User: The target is a nucleotidyltransferase domain-containing protein from an Actinomycetota bacterium.

Target sequence: MDLRLVHPLFDRVRALELPPDTWVIFGSGPMIARGIIPLENDLDIMCLPATWDWARQFGPLDYLETEGVYVISIEDGAITLGTGWAYGDIDVPELITRADMIDGLPFAPLDAVVAYKKIAARPKDALHLKLIDDYLAAGHL

Starting minibinder: MLTEKEKEKYIKFFEILMDGSFTIEDFEEIDGKEKILIYSKKDDEVFYIEAEYLKEIAERFYGVKLN

Advisor: All structures and binding outcomes here are predictions drawn from a modeled interface, not measurements.

User: What happens with the binder edits E45->D and F61->R together?

Advisor: E45, on strand 3, rests on target P123, and F61, on helix 2, lies against target G35, I36 and Y135. The mutant ranks better and becomes the template for further edits. D45 only grazes P123, while R61 keeps I36 and Y135 and hydrogen-bonds to the I36 backbone. Binder D19 also gains a salt bridge to target K130. The new polar contacts may help, but this pair cannot separate the edits' effects.

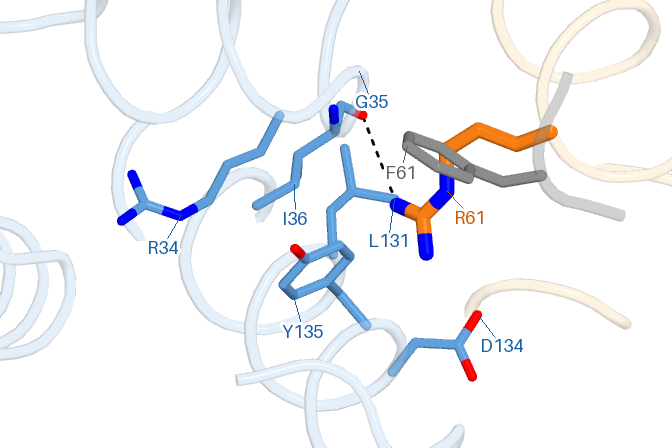
F61->R, with the old side chain gray, the new one orange, and target residues including G35, I36 and Y135 blue. The close-ups each come from a single predicted structure, whose polar contacts are dashed; the discussion ignores those that don't recur across predictions.

User: What about F22->Q?

Advisor: F22, on strand 1, touches target A126 and L127. The mutant is far less likely to bind, by the model. It cannot be placed reliably on the target, perhaps because a polar amide suits this nonpolar patch poorly.

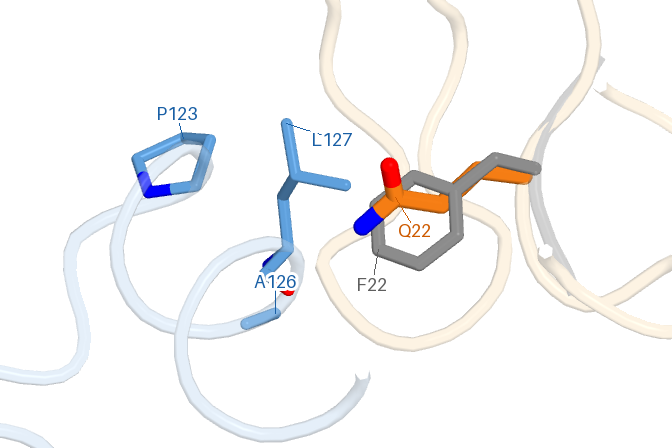
F22->Q overlaid on the template's pose, beside target P123, A126 and L127.

User: How does I57->L fare?

Advisor: I57, on helix 2, contacts target P38. Leucine scores above the template and is carried forward. It reaches target L131 as well as P38, and binder M18 also meets L131, although the D19 salt bridge and a hydrogen bond from binder Y53 to target H128 disappear. Extra nonpolar contact may outweigh those losses in this setting.

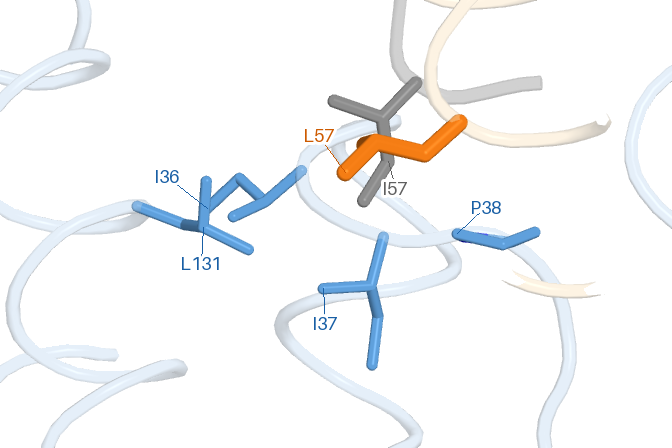
I57->L near target I36, I37, P38 and L131.

User: And M18->F?

Advisor: M18, on helix 1, lies against target L127, K130 and L131. The ranking hardly moves, so methionine stays. The ring covers the same residues and seems to add little, while binder Y53 trades its hydrogen bond to target E40 for one to H128.

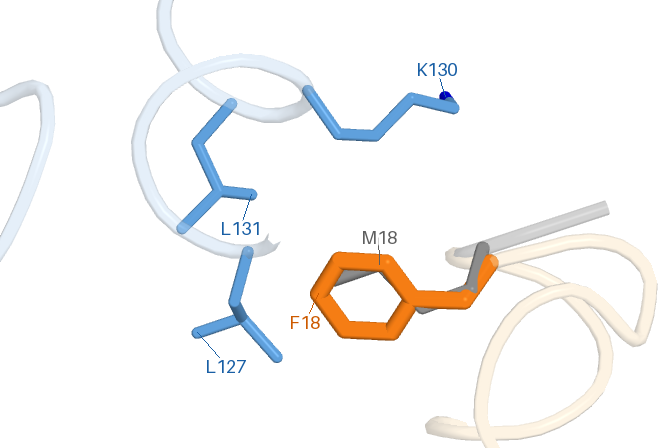
M18->F beside target L127, K130 and L131.

User: What does F22->M do?

Advisor: F22 still sits on target A126 and L127. This edit is predicted to improve binding and joins the template. Methionine keeps both contacts, binder D19 regains its salt bridge to target K130, and binder M18 leaves target L131. Given the glutamine result, the site appears to prefer a nonpolar side chain, and a flexible one may fit more easily than a ring.

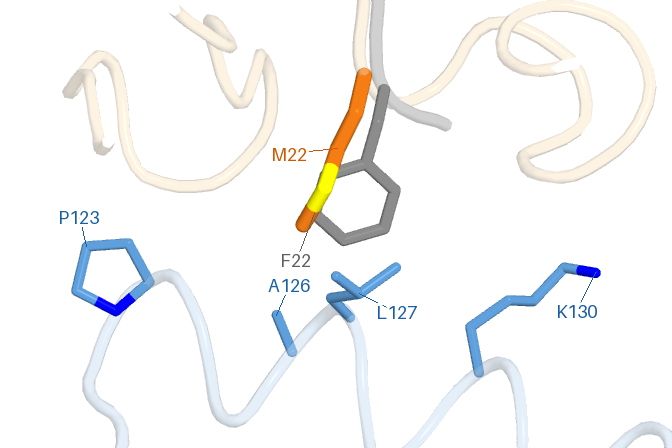
F22->M with target P123, A126, L127 and K130.

User: Suppose F47->W is combined with R61->I.

Advisor: F47, on strand 3, touches target P123, K124 and L127, while R61 hydrogen-bonds to the backbones of target I36 and L131. The pair is computed to be unfavorable and is dropped. W47 keeps the same neighbors, but I61 merely brushes target G35, I36 and I37. Binder F14 and M22 lose target L127, though binder Y62 gains contact with target L131 and a hydrogen bond to D134. Losing arginine's hydrogen bonds is a plausible cost, but neither edit is isolated.

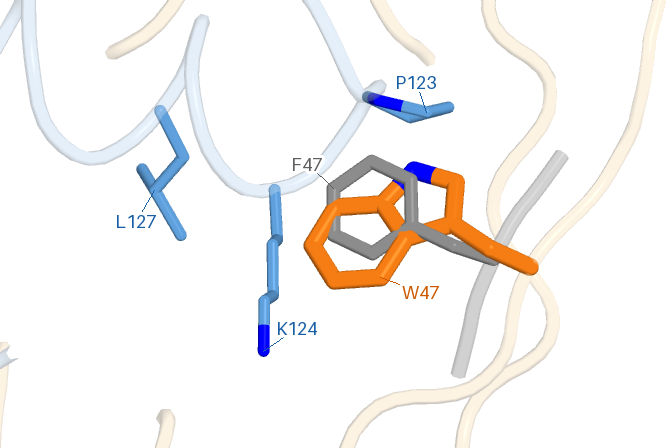
F47->W beside target P123, K124 and L127.

User: What comes of R60->W?

Advisor: R60, on helix 2, only skims target L5 and V6. The mutant ranks far worse, even though tryptophan settles against target G35, I37 and P38. These added contacts do not explain the drop.

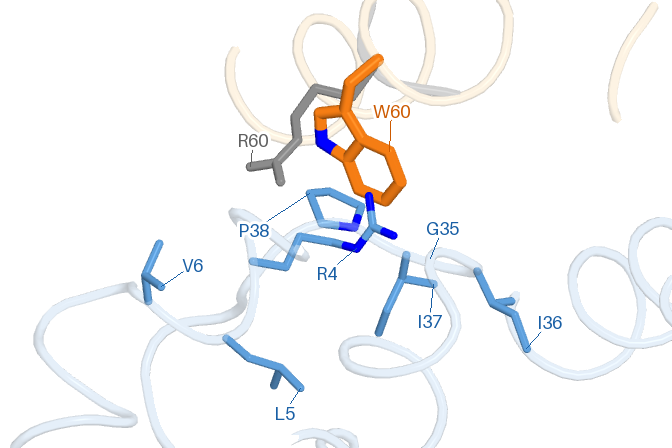
R60->W among target L5, V6, G35, I37 and P38.

User: And L57->I?

Advisor: L57 contacts target P38 and L131. Restoring isoleucine ranks better, giving a new template. I57 touches both residues too. Binder Y53 gains target I37 and a hydrogen bond to H128, and binder Y62 gains target L131, while the D19 salt bridge goes and binder M22 and F47 leave target L127. The template has acquired M22 since the opposite edit was favored, so context may matter, but the contacts give no clear reason for the reversal.

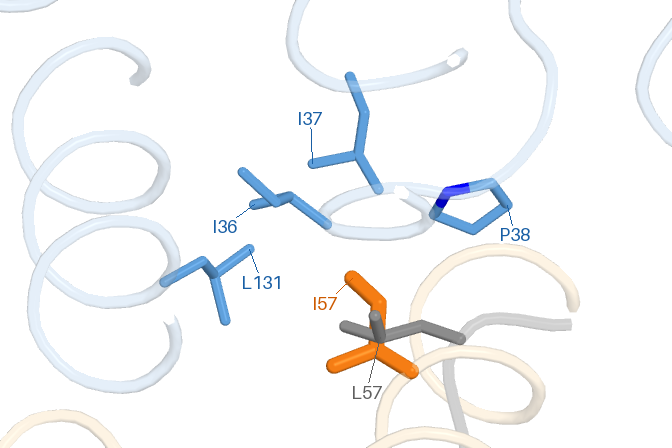
L57->I near target I36, I37, P38 and L131.

User: How does F47->L compare?

Advisor: F47 now rests on target P123 and K124. The mutant scores about level with the template, which keeps F47. Leucine holds both contacts, though binder Y53 loses target I37. An aromatic ring seems unnecessary here.

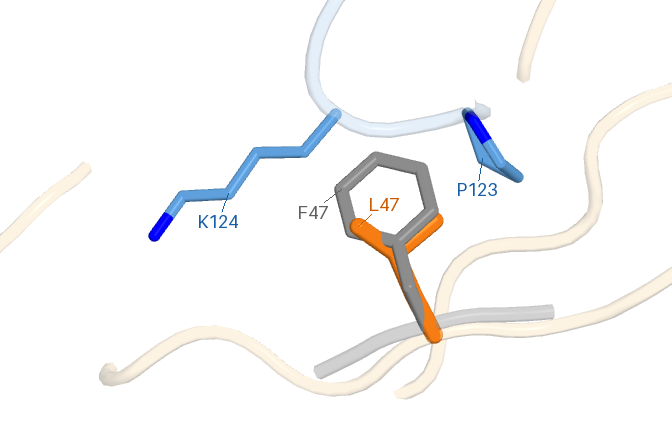
F47->L next to target P123 and K124.

User: What about Y53->R?

Advisor: Y53, on helix 2, lies against target I37, P38 and E40 and hydrogen-bonds to E40 and H128. The edit is predicted to impair binding severely. No dependable bound arrangement emerges. Arginine could in principle pair with E40, but it probably cannot replace a ring that covers the loop while positioning a hydroxyl between polar partners.

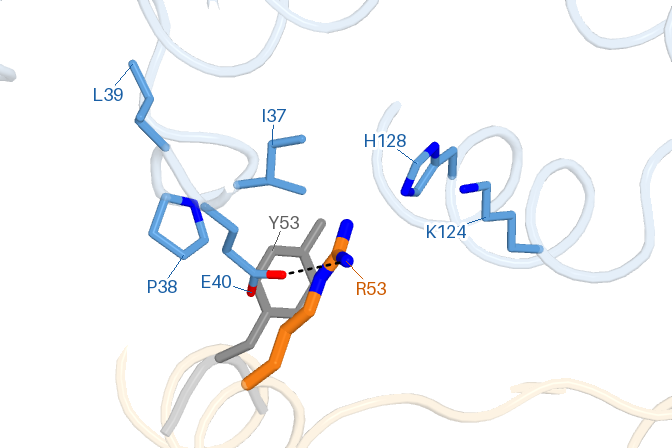
Y53->R with target I37, P38, E40 and H128.

User: What is the effect of E56->L?

Advisor: E56, on helix 2, leans on target P38. The mutant is about as likely to bind, by the model, and is not kept. Leucine touches the same proline, suggesting that this contact does not depend on charge.

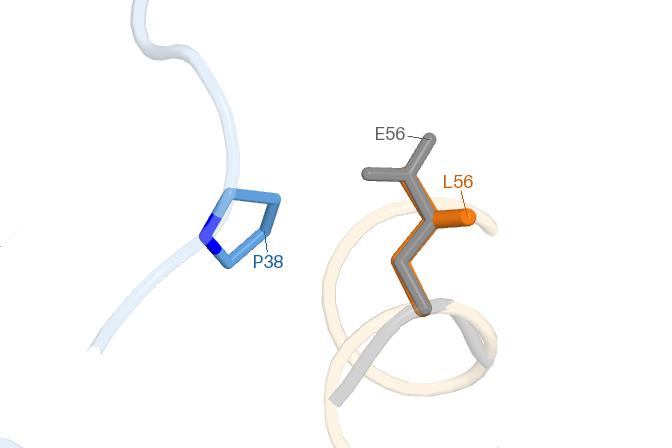
E56->L beside target P38.

User: And Y10->H?

Advisor: Y10, on helix 1, makes no lasting contact with the target. The edit is computed to be roughly neutral, and tyrosine remains. Histidine finds no steady partner either, which probably accounts for the result.

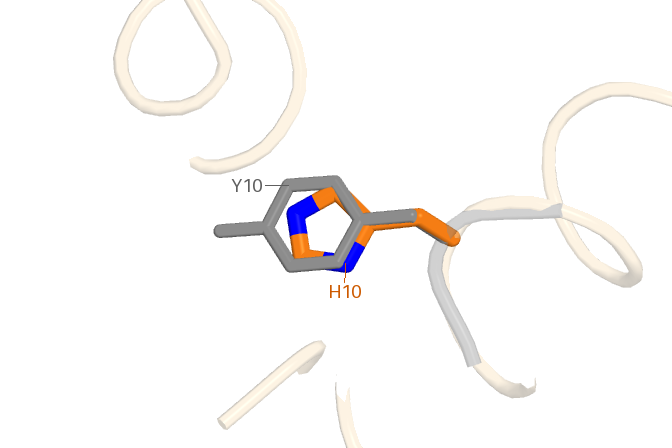
Y10->H, with no target residue near enough to show.

User: What happens with D45->E?

Advisor: D45 just grazes target P123. The mutant ranks about the same, so the template retains aspartate. The longer glutamate rests more fully on P123, to no evident benefit. This suggests that F61->R supplied the gain in the first mutant.

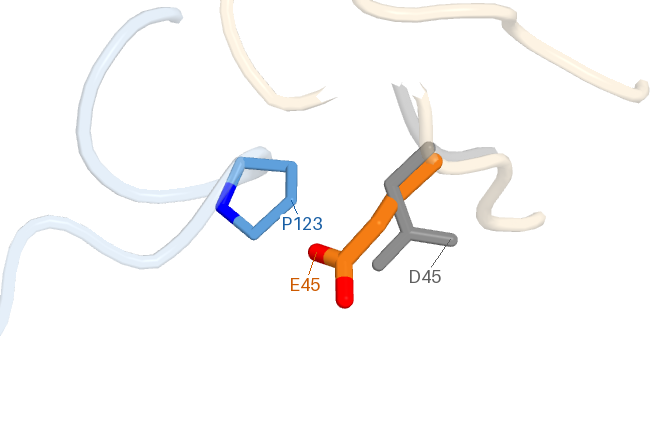
D45->E next to target P123.

User: How about R61->F?

Advisor: R61 hydrogen-bonds to the backbones of target I36 and L131 and lies against I36 and Y135. Phenylalanine scores far below the template. It touches target D134 and Y135, and binder Y53 picks up target K124, but the backbone bonds are gone. Made alone, this edit supports the idea that arginine's value lies in donating hydrogen bonds to backbone carbonyls, which a phenyl ring cannot do.

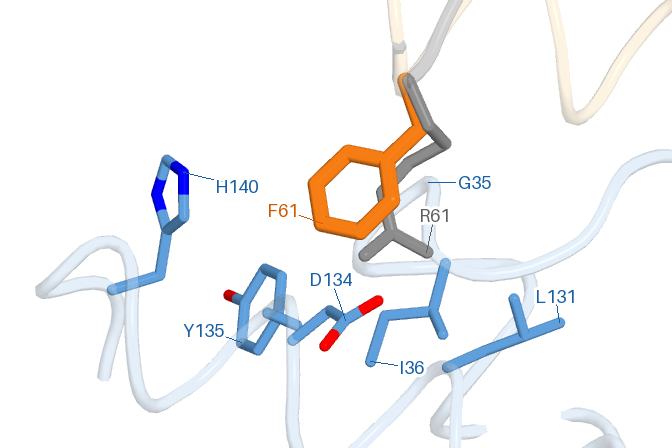
R61->F among target I36, L131, D134 and Y135.

User: What does L17->N do?

Advisor: L17, on helix 1, touches target L131 and makes a backbone hydrogen bond with target K130. The edit is computed to be strongly unfavorable. Asparagine scarcely reaches target K130 and D134, and binder Y62 no longer rests against D134. Binder M22, F47 and I49 gain target L127, but that apparently cannot make up for losing leucine's nonpolar contact and the hydrogen bond.

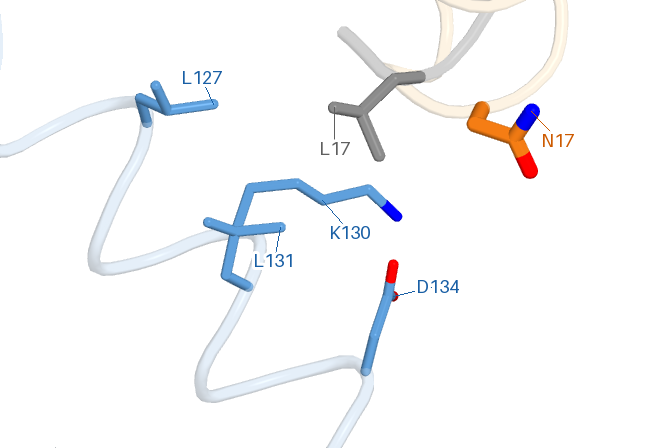
L17->N near target L127, K130, L131 and D134.

User: And M18->L?

Advisor: M18 now lies against target L127 and K130. Predicted binding is essentially unchanged, and the template stands. Leucine keeps both contacts, and binder L17 adds packing against K130. As with phenylalanine, another sizable nonpolar side chain seems to serve equally well.

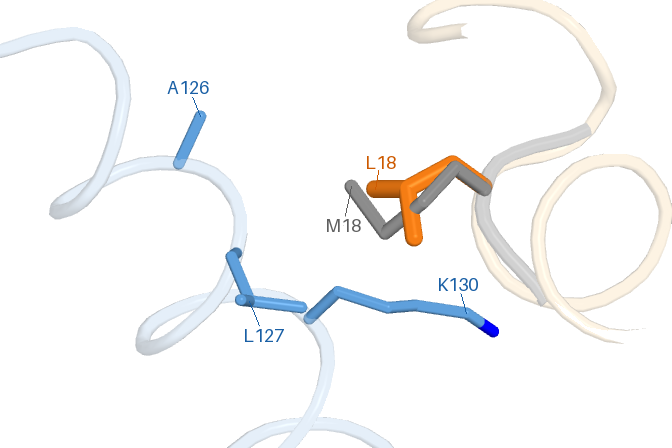
M18->L beside target A126, L127 and K130.

User: Which design is best overall?

Advisor: It is the template carrying F22->M, E45->D and F61->R, with position 57 back at isoleucine. It ranks far better than the starting design, and its interface is predicted with confidence.

Final sequence: MLTEKEKEKYIKFFEILMDGSMTIEDFEEIDGKEKILIYSKKDDDVFYIEAEYLKEIAERRYGVKLN

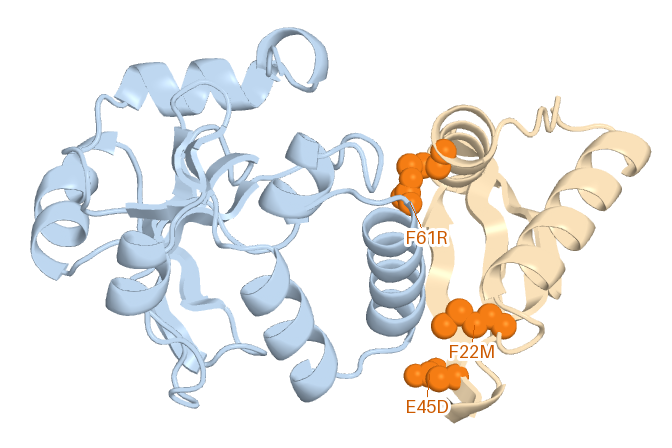
The whole final complex, with the target pale blue, the binder pale orange, and side chains that differ from the start as orange spheres.

User: What does this target want from a binder?

Advisor: The predictions favor nonpolar contact along the target's helical stretch from P123 to Y135 and its loop from G35 to E40, secured by hydrogen bonds. Binder Y53 and R61 each bridge those regions: tyrosine offers a ring for I37 and P38 and hydrogen bonds to E40 and H128, while arginine reaches the backbones of I36 and L131. Binder L17 supplies a nonpolar side chain for target L131, and binder position 22, beside target P123 in the final design, does best with methionine among the residues tried.

Supporting binder positions look more tolerant. Methionine, leucine or phenylalanine serves at 18, phenylalanine or leucine at 47, and a branched nonpolar residue at 57, with isoleucine preferred alongside M22. The single edits tried at 10, 45 and 56 matter little.

The predictions disfavor polar amides at binder positions 17 and 22, arginine at 53, tryptophan at 60, and a nonpolar replacement for R61. They favor keeping the bridging hydrogen bonds and well-fitted nonpolar side chains over simply adding bulk or contacts.